Interviewer: The target is a TrfB-related DNA-binding protein from an unclassified Ideonella: MKMTEAQFDCIAELIRSKDPARQGARLVLLHDVPNAEAARSVGVTPQSVHRATKRFVEVHERLRRLYK

The starting nanobody, numbered sequentially along its chain, is: QVQLVESGGGLVQAGGSLRLSCVVSGSSSLGFYMGWYRQAPGKQRELVAAIDYPGNTEYVDSVKGRFTISKDNAKKTVYLQMNSLKPEDTADYFCNLKYSKDSTKEVWGQGTQVTVSS

Backbone model:
């Protein structure tokens, strides 16, 4: 699933996502960086990036169903 | 699409200074591995300086003490402050962005020319 930069930023505001985990999620979801690589790049655990990406994807899918 | 636009190049006398800027568009953050490369005519492009997400920097030996890479997250801009310029610093300077240090995915700017006269 690919979301846009604008959608990502909007969701980030809605869920109050914060860096560095937010930046990790951005690398994974917008730029296809593997989870472990994103985690190393932003200085967090792979679990933190995974949790952040799941939050974004869940909200994204919920919004897509709502606005279809 | 993430895009890079360099500026600040020009003609300067040896011993002078220039500051290059690289503005990042298409992203709301500077959470990338970014660097400056240079290429003189007939030579291979070489790394000059790099800065990672946390702010750690690295430099090629020939510019240490003279050049400083920095960034301004609010302006989404990466800078290269070049002091004590020498004629051998003459080159096209290119901004580069990797989505991570290990990534083969990268973006290049179009370059800005720096010419250092004796």

Designer: All structures and outcomes here are computed predictions, with no binding measured.

Interviewer: Round one changes binder Ser29 to Ala and Asp102 to Asn. Ser29 hydrogen-bonds to target Gln23 and Arg26; Asp102 salt-bridges target Arg40 but lies against like-charged Glu37. Is predicted affinity enhanced?

Designer: No, comparable, so the start remains the running best. Both replacements only graze the target. Relief from repulsion may offset the lost bonds.

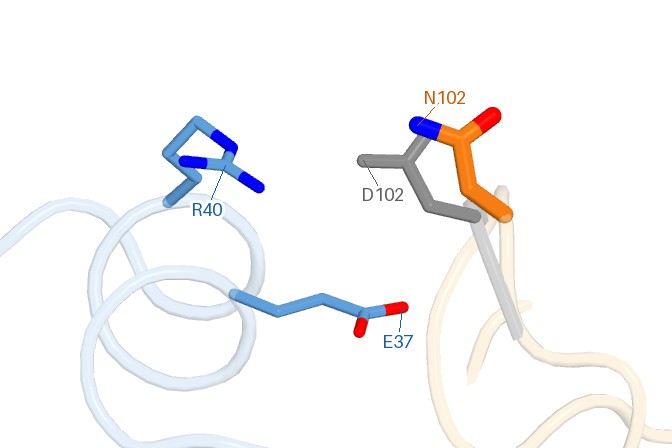
Asp102 to Asn, old side chain gray and new orange, with target Glu37 and Arg40 in blue. The close-ups each come from a single predicted structure, whose polar contacts are dashed; the description keeps to bonds found in a majority of the models.

Interviewer: Binder Phe32 rests against target Leu27. True or false: Phe32 to Leu is predicted to favor binding.

Designer: False; it is expected to disfavor it. No reliable pose emerges. Perhaps leucine cannot replace the ring's broad surface.

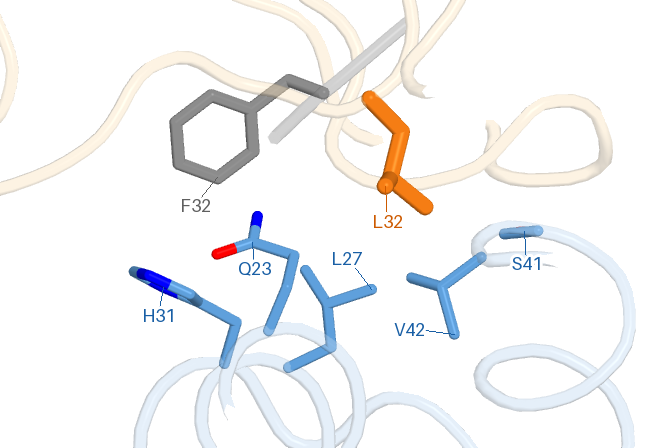
Phe32 to Leu, with target Leu27 and His31.

Interviewer: Next come Ser29 to Asp, Gly31 to Asn and Phe32 to Gln. The originals contact target Gln23, Arg26 and Leu27, with Gly31 bonding to Gln23 through its backbone. Is predicted binding preserved?

Designer: No, it's reduced. The placement is uncertain, and no single mutation can be blamed.

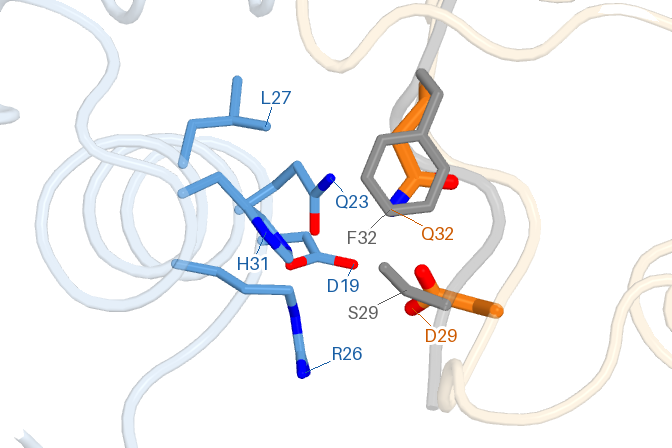
Ser29 to Asp and Phe32 to Gln, with target Gln23, Arg26 and Leu27.

Interviewer: In the binder's CDR3 loop, Tyr99 leans on target His31, while Ser100 and the Ser103 backbone hydrogen-bond to target Glu37. Gain, loss or no change from Tyr99 to Ser, Ser100 to His and Ser103 to Leu?

Designer: A large predicted loss, without a dependable pose. Disturbing packing and hydrogen bonding together may unseat the loop.

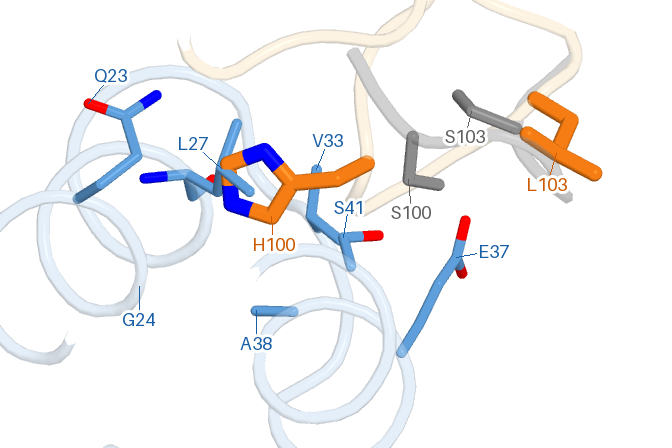
Ser100 to His and Ser103 to Leu, overlaid on the earlier pose, with target Glu37.

Interviewer: Does Tyr99 to Lys, replacing the ring against target His31, enhance predicted affinity?

Designer: No, it's diminished. The new contacts are unclear, but a charged tip may suit this patch poorly.

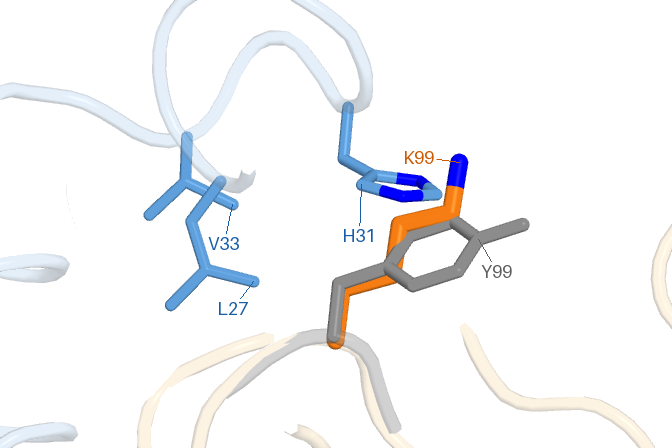
Tyr99 to Lys, with target Leu27, His31 and Val33.

Interviewer: Binder Ser28 hydrogen-bonds to target Glu5, Asp9 and Arg26; Phe32 meets target Leu27, and Tyr53 target Gln23 and Val42. True or false: Ser28 to His, Phe32 to Ile and Tyr53 to Phe would favor modelled binding.

Designer: False; the prediction worsens. With no trustworthy pose, contacts cannot explain why.

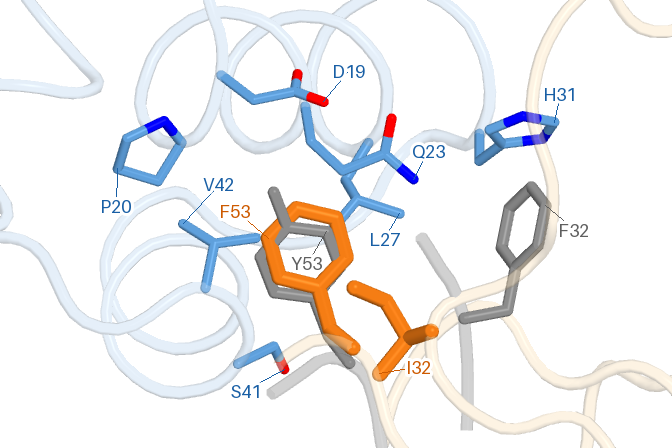
Tyr53 to Phe and Phe32 to Ile, with target Gln23, Leu27 and Val42.

Interviewer: Now Asp102 to Trp and Ser103 to Asn. Both originals touch target Glu37, and the aspartate pairs with target Arg40. Is predicted binding preserved?

Designer: Preserved and improved, making this the running best. Trp102 lies against target Glu37 and Arg40, while Asn103 keeps the backbone bond to Glu37 and adds a side-chain one. Broader packing, less repulsion and the extra bond could all contribute.

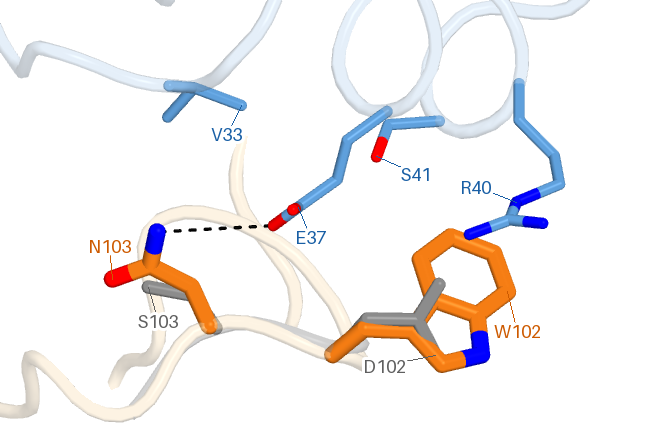
Asp102 to Trp and Ser103 to Asn, with target Glu37 and Arg40.

Interviewer: Gain, loss or no change from Trp102 to Ser and Asn103 to Ser, at those same contacts with target Glu37 and Arg40?

Designer: A predicted loss. Ser102 hydrogen-bonds to Glu37, and Ser103 keeps only the backbone bond. Position 102 is still neutral, so charge removal alone probably doesn't explain the previous gain.

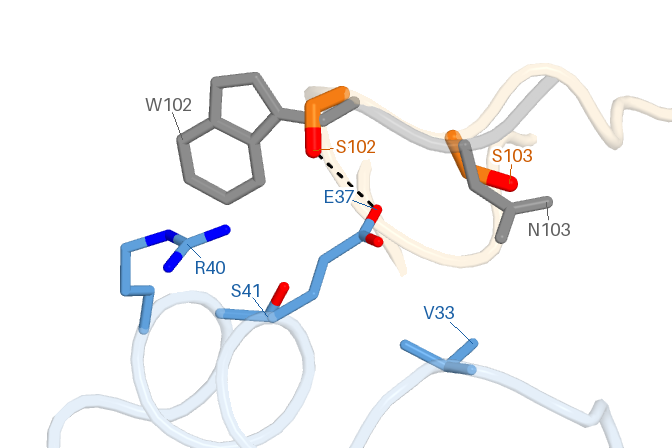
Trp102 to Ser and Asn103 to Ser, with target Glu37 and Arg40.

Interviewer: Binder Tyr53 covers target Pro20, Gln23 and Val42, Pro54 brushes target Ser41, and Lys105 salt-bridges target Asp32. Do Tyr53 to Leu, Pro54 to Ser and Lys105 to Arg enhance predicted affinity?

Designer: No, it's diminished. Leu53 meets target Ser41 and Val42, Ser54 has no stable contact, and Arg105 bonds to the target backbone at His31 and Asp32. Losing the ring or the salt bridge may be responsible.

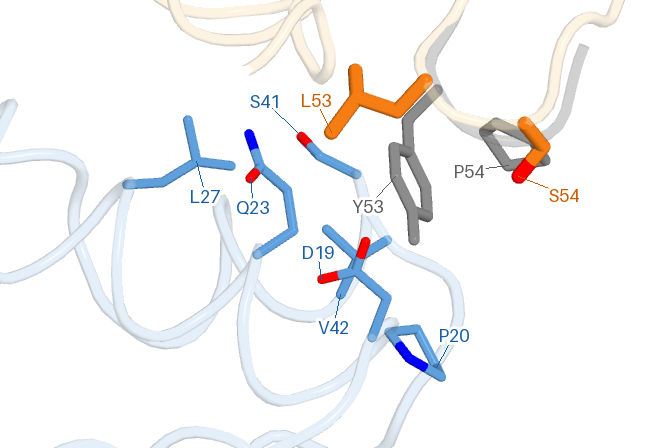
Tyr53 to Leu and Pro54 to Ser, with target Pro20, Ser41 and Val42.

Interviewer: True or false: Pro54 to Gln, where proline just reaches target Ser41, would favor binding.

Designer: False; predicted binding is about the same, so it isn't kept. Gln54 hydrogen-bonds to the Ser41 backbone, perhaps merely replacing a bond to water.

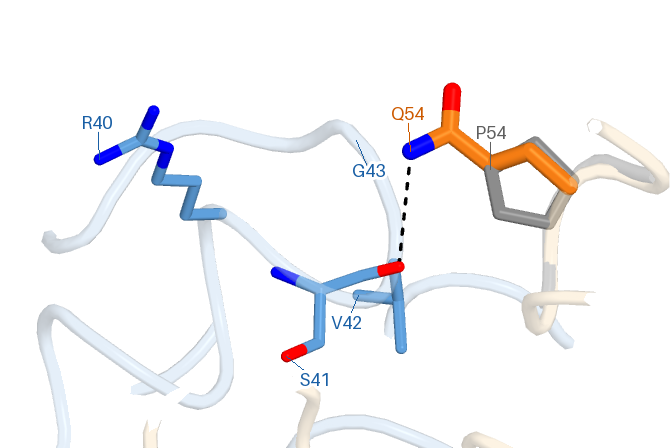
Pro54 to Gln, with target Ser41 and Val42.

Interviewer: Tyr99 still rests on target His31 in the running best. Is predicted binding preserved with Tyr99 to Lys here?

Designer: No, it's sharply reduced, with no settled pose. The cost of stripping water from a charged group could explain both lysine results.

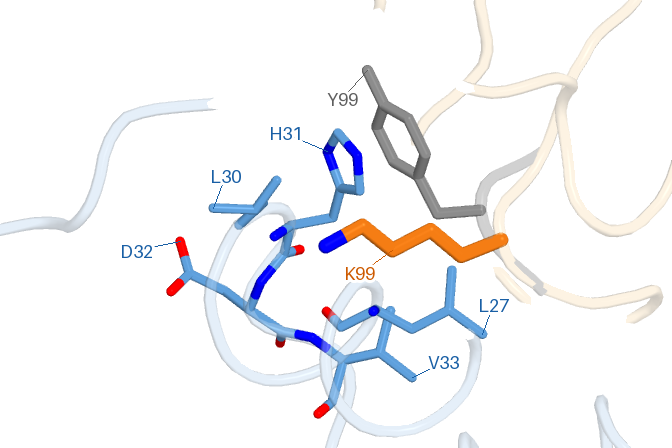
Tyr99 to Lys, overlaid on the earlier pose, with target His31 and Val33.

Interviewer: Binder Gly31 has its backbone bond to target Gln23, Pro54 skims target Ser41, and Asn56 has no lasting contact. Gain, loss or no change from Gly31 to Pro, Pro54 to Gln and Asn56 to Ser?

Designer: A large predicted gain, and all three carry forward. Pro31 nestles against target Gln23, Arg26 and Leu27. Gln54 bonds to the target's Ser41 backbone and touches Val42, while Ser56 stays free. Binder Phe32 now reaches target His31, though two contacts with target Glu37 disappear. Proline may stiffen CDR1 while adding nonpolar surface, but its share isn't isolated.

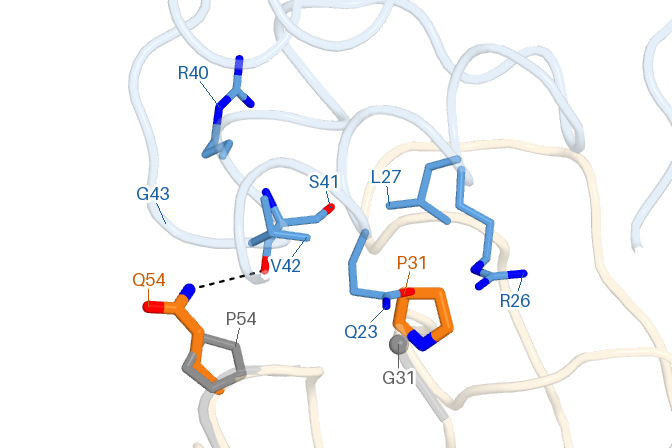
Gly31 to Pro and Pro54 to Gln, with target Gln23, Leu27 and Ser41.

Interviewer: With Phe32 spanning target Leu27 and His31, does Phe32 to Leu enhance predicted affinity?

Designer: No, it's greatly diminished, and the pose is unresolved. Bridging those residues probably takes a flat ring.

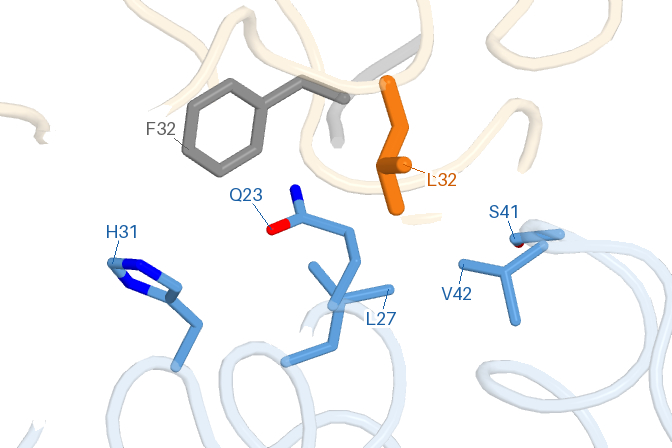
Phe32 to Leu, with target Leu27 and His31.

Interviewer: Binder Ser27 grazes target Glu5 and Arg26, and Phe32 covers target Leu27 and His31. True or false: Ser27 to Asp with Phe32 to Tyr would favor binding.

Designer: False; it is predicted to disfavor it strongly. Asp27 salt-bridges Arg26 but approaches negative Glu5. Tyr32 keeps the packing, and both new residues hydrogen-bond to target His31. Repulsion or the cost of burying a hydroxyl may outweigh the added bonds.

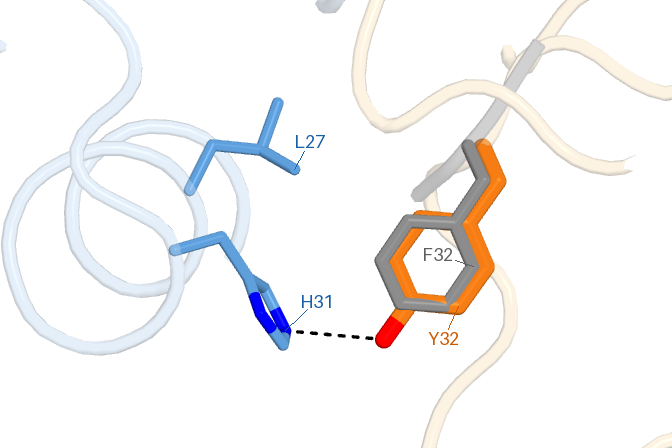
Phe32 to Tyr, with target Leu27 and His31.

Interviewer: Binder Pro31 and Phe32 together cover target Gln23, Arg26, Leu27 and His31. Is predicted binding preserved with Pro31 to Gly and Phe32 to Tyr?

Designer: No, it's much reduced. Gly31 trades proline's packing for a backbone bond to Gln23, and Tyr32 touches only Leu27. Lost packing is a plausible cause, though the hydroxyl may also cost something.

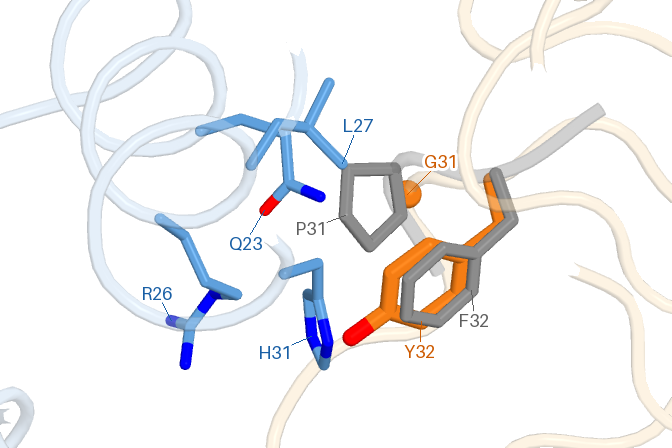
Pro31 to Gly and Phe32 to Tyr, with target Gln23, Leu27 and His31.

Interviewer: Ser28 hydrogen-bonds to target Glu5 and Asp9. Gain, loss or no change from Ser28 to Arg?

Designer: A predicted loss. Arg28 salt-bridges Asp9 and retains a backbone bond to Glu5, but serine's compact hydroxyl seems better at engaging both acids.

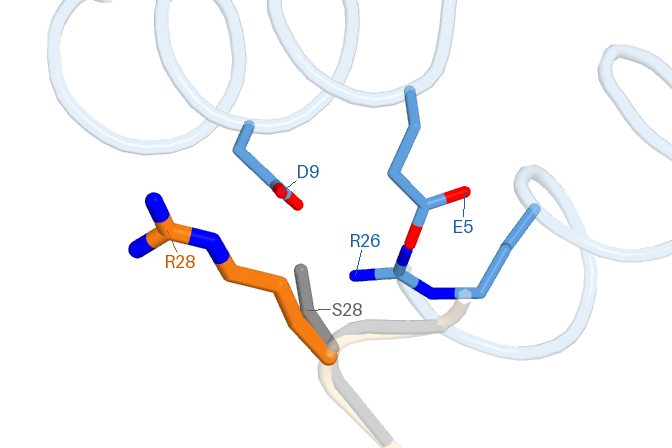
Ser28 to Arg, with target Glu5 and Asp9.

Interviewer: Does Tyr99 to Leu, at the contact with target His31, enhance predicted affinity?

Designer: Yes, and it becomes the running best. Leu99 touches both His31 and Val33 on the target. Binder Trp102 gains packing with target Ser41, as do Ser100 and Asn103 with target Glu37. The branched, nonpolar side chain may let CDR3 sit more snugly.

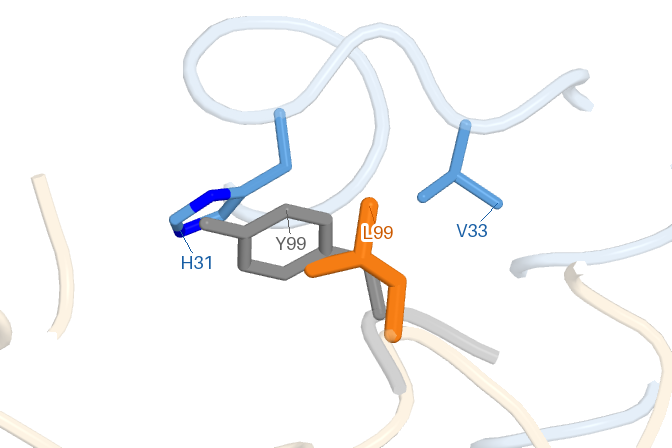
Tyr99 to Leu, with target His31 and Val33.

Interviewer: Binder Gly26 brushes target Glu5, Phe32 spans target Leu27 and His31, and Asn103 bonds to target Glu37. True or false: Gly26 to Asn, Phe32 to Asn and Asn103 to Asp would favor binding.

Designer: False; predicted binding is far worse, with no credible pose. Removing the ring and placing an acid near Glu37 are both suspects.

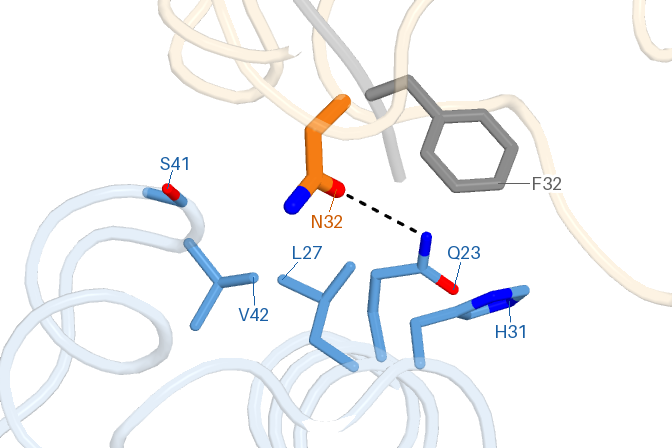
Phe32 to Asn, with target Leu27 and His31.

Interviewer: Ser28 bonds to target Glu5 and Asp9, and Trp102 lies on target Arg40 and Ser41. Is predicted binding preserved with Ser28 to His and Trp102 to Tyr?

Designer: No, it falls steeply. Tyr102 keeps the same partners, while His28 presses against target Glu5 and Ala6, bonding only through its backbone. Binder Ser29 loses both hydrogen bonds and Pro31 some packing. That suggests a displaced CDR1, although either mutation could contribute.

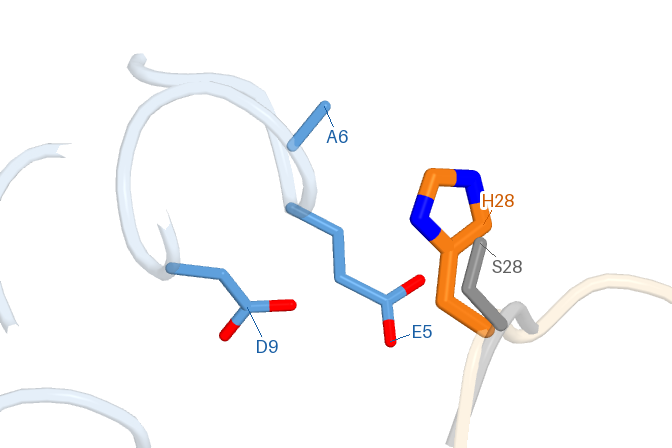
Ser28 to His, with the old binder overlaid on the new pose, beside target Glu5, Ala6 and Asp9.

Interviewer: Which design is best overall?

Designer: The one carrying Gly31 to Pro, Pro54 to Gln, Asn56 to Ser, Tyr99 to Leu, Asp102 to Trp and Ser103 to Asn. It has a confidently modelled interface and is predicted to bind far better than the start: QVQLVESGGGLVQAGGSLRLSCVVSGSSSLPFYMGWYRQAPGKQRELVAAIDYQGSTEYVDSVKGRFTISKDNAKKTVYLQMNSLKPEDTADYFCNLKLSKWNTKEVWGQGTQVTVSS

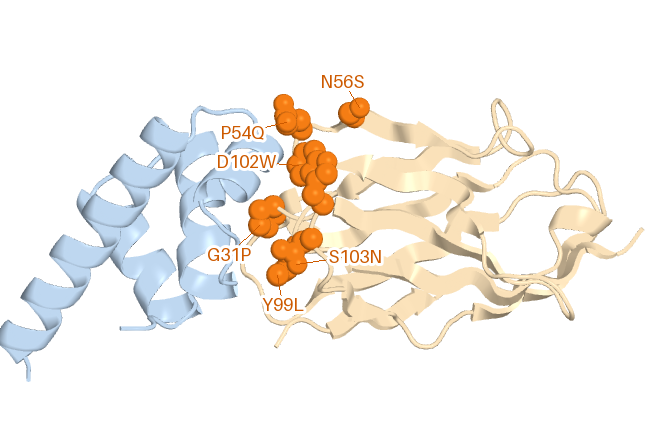
The final complex, target pale blue and binder pale orange, with changed side chains as orange spheres.

Interviewer: What does this target want from a binder?

Designer: In CDR1, the predictions favor a small hydrogen-bonding Ser28 for target Glu5 and Asp9, and nonpolar Pro31 and Phe32 around target Leu27. In CDR2, they favor keeping aromatic Tyr53, though it never changes alone. In CDR3, they favor hydrophobic Leu99 against target His31 and Val33, broad Trp102 over target Arg40 and Ser41, and neutral, polar Ser100 and Asn103 beside target Glu37.

They argue against replacing Phe32, adding bulk at binder position 28 or lysine at 99, and probably against placing acids near target Glu5 or Glu37. Overall, they reward close packing more consistently than extra hydrogen bonds or salt bridges.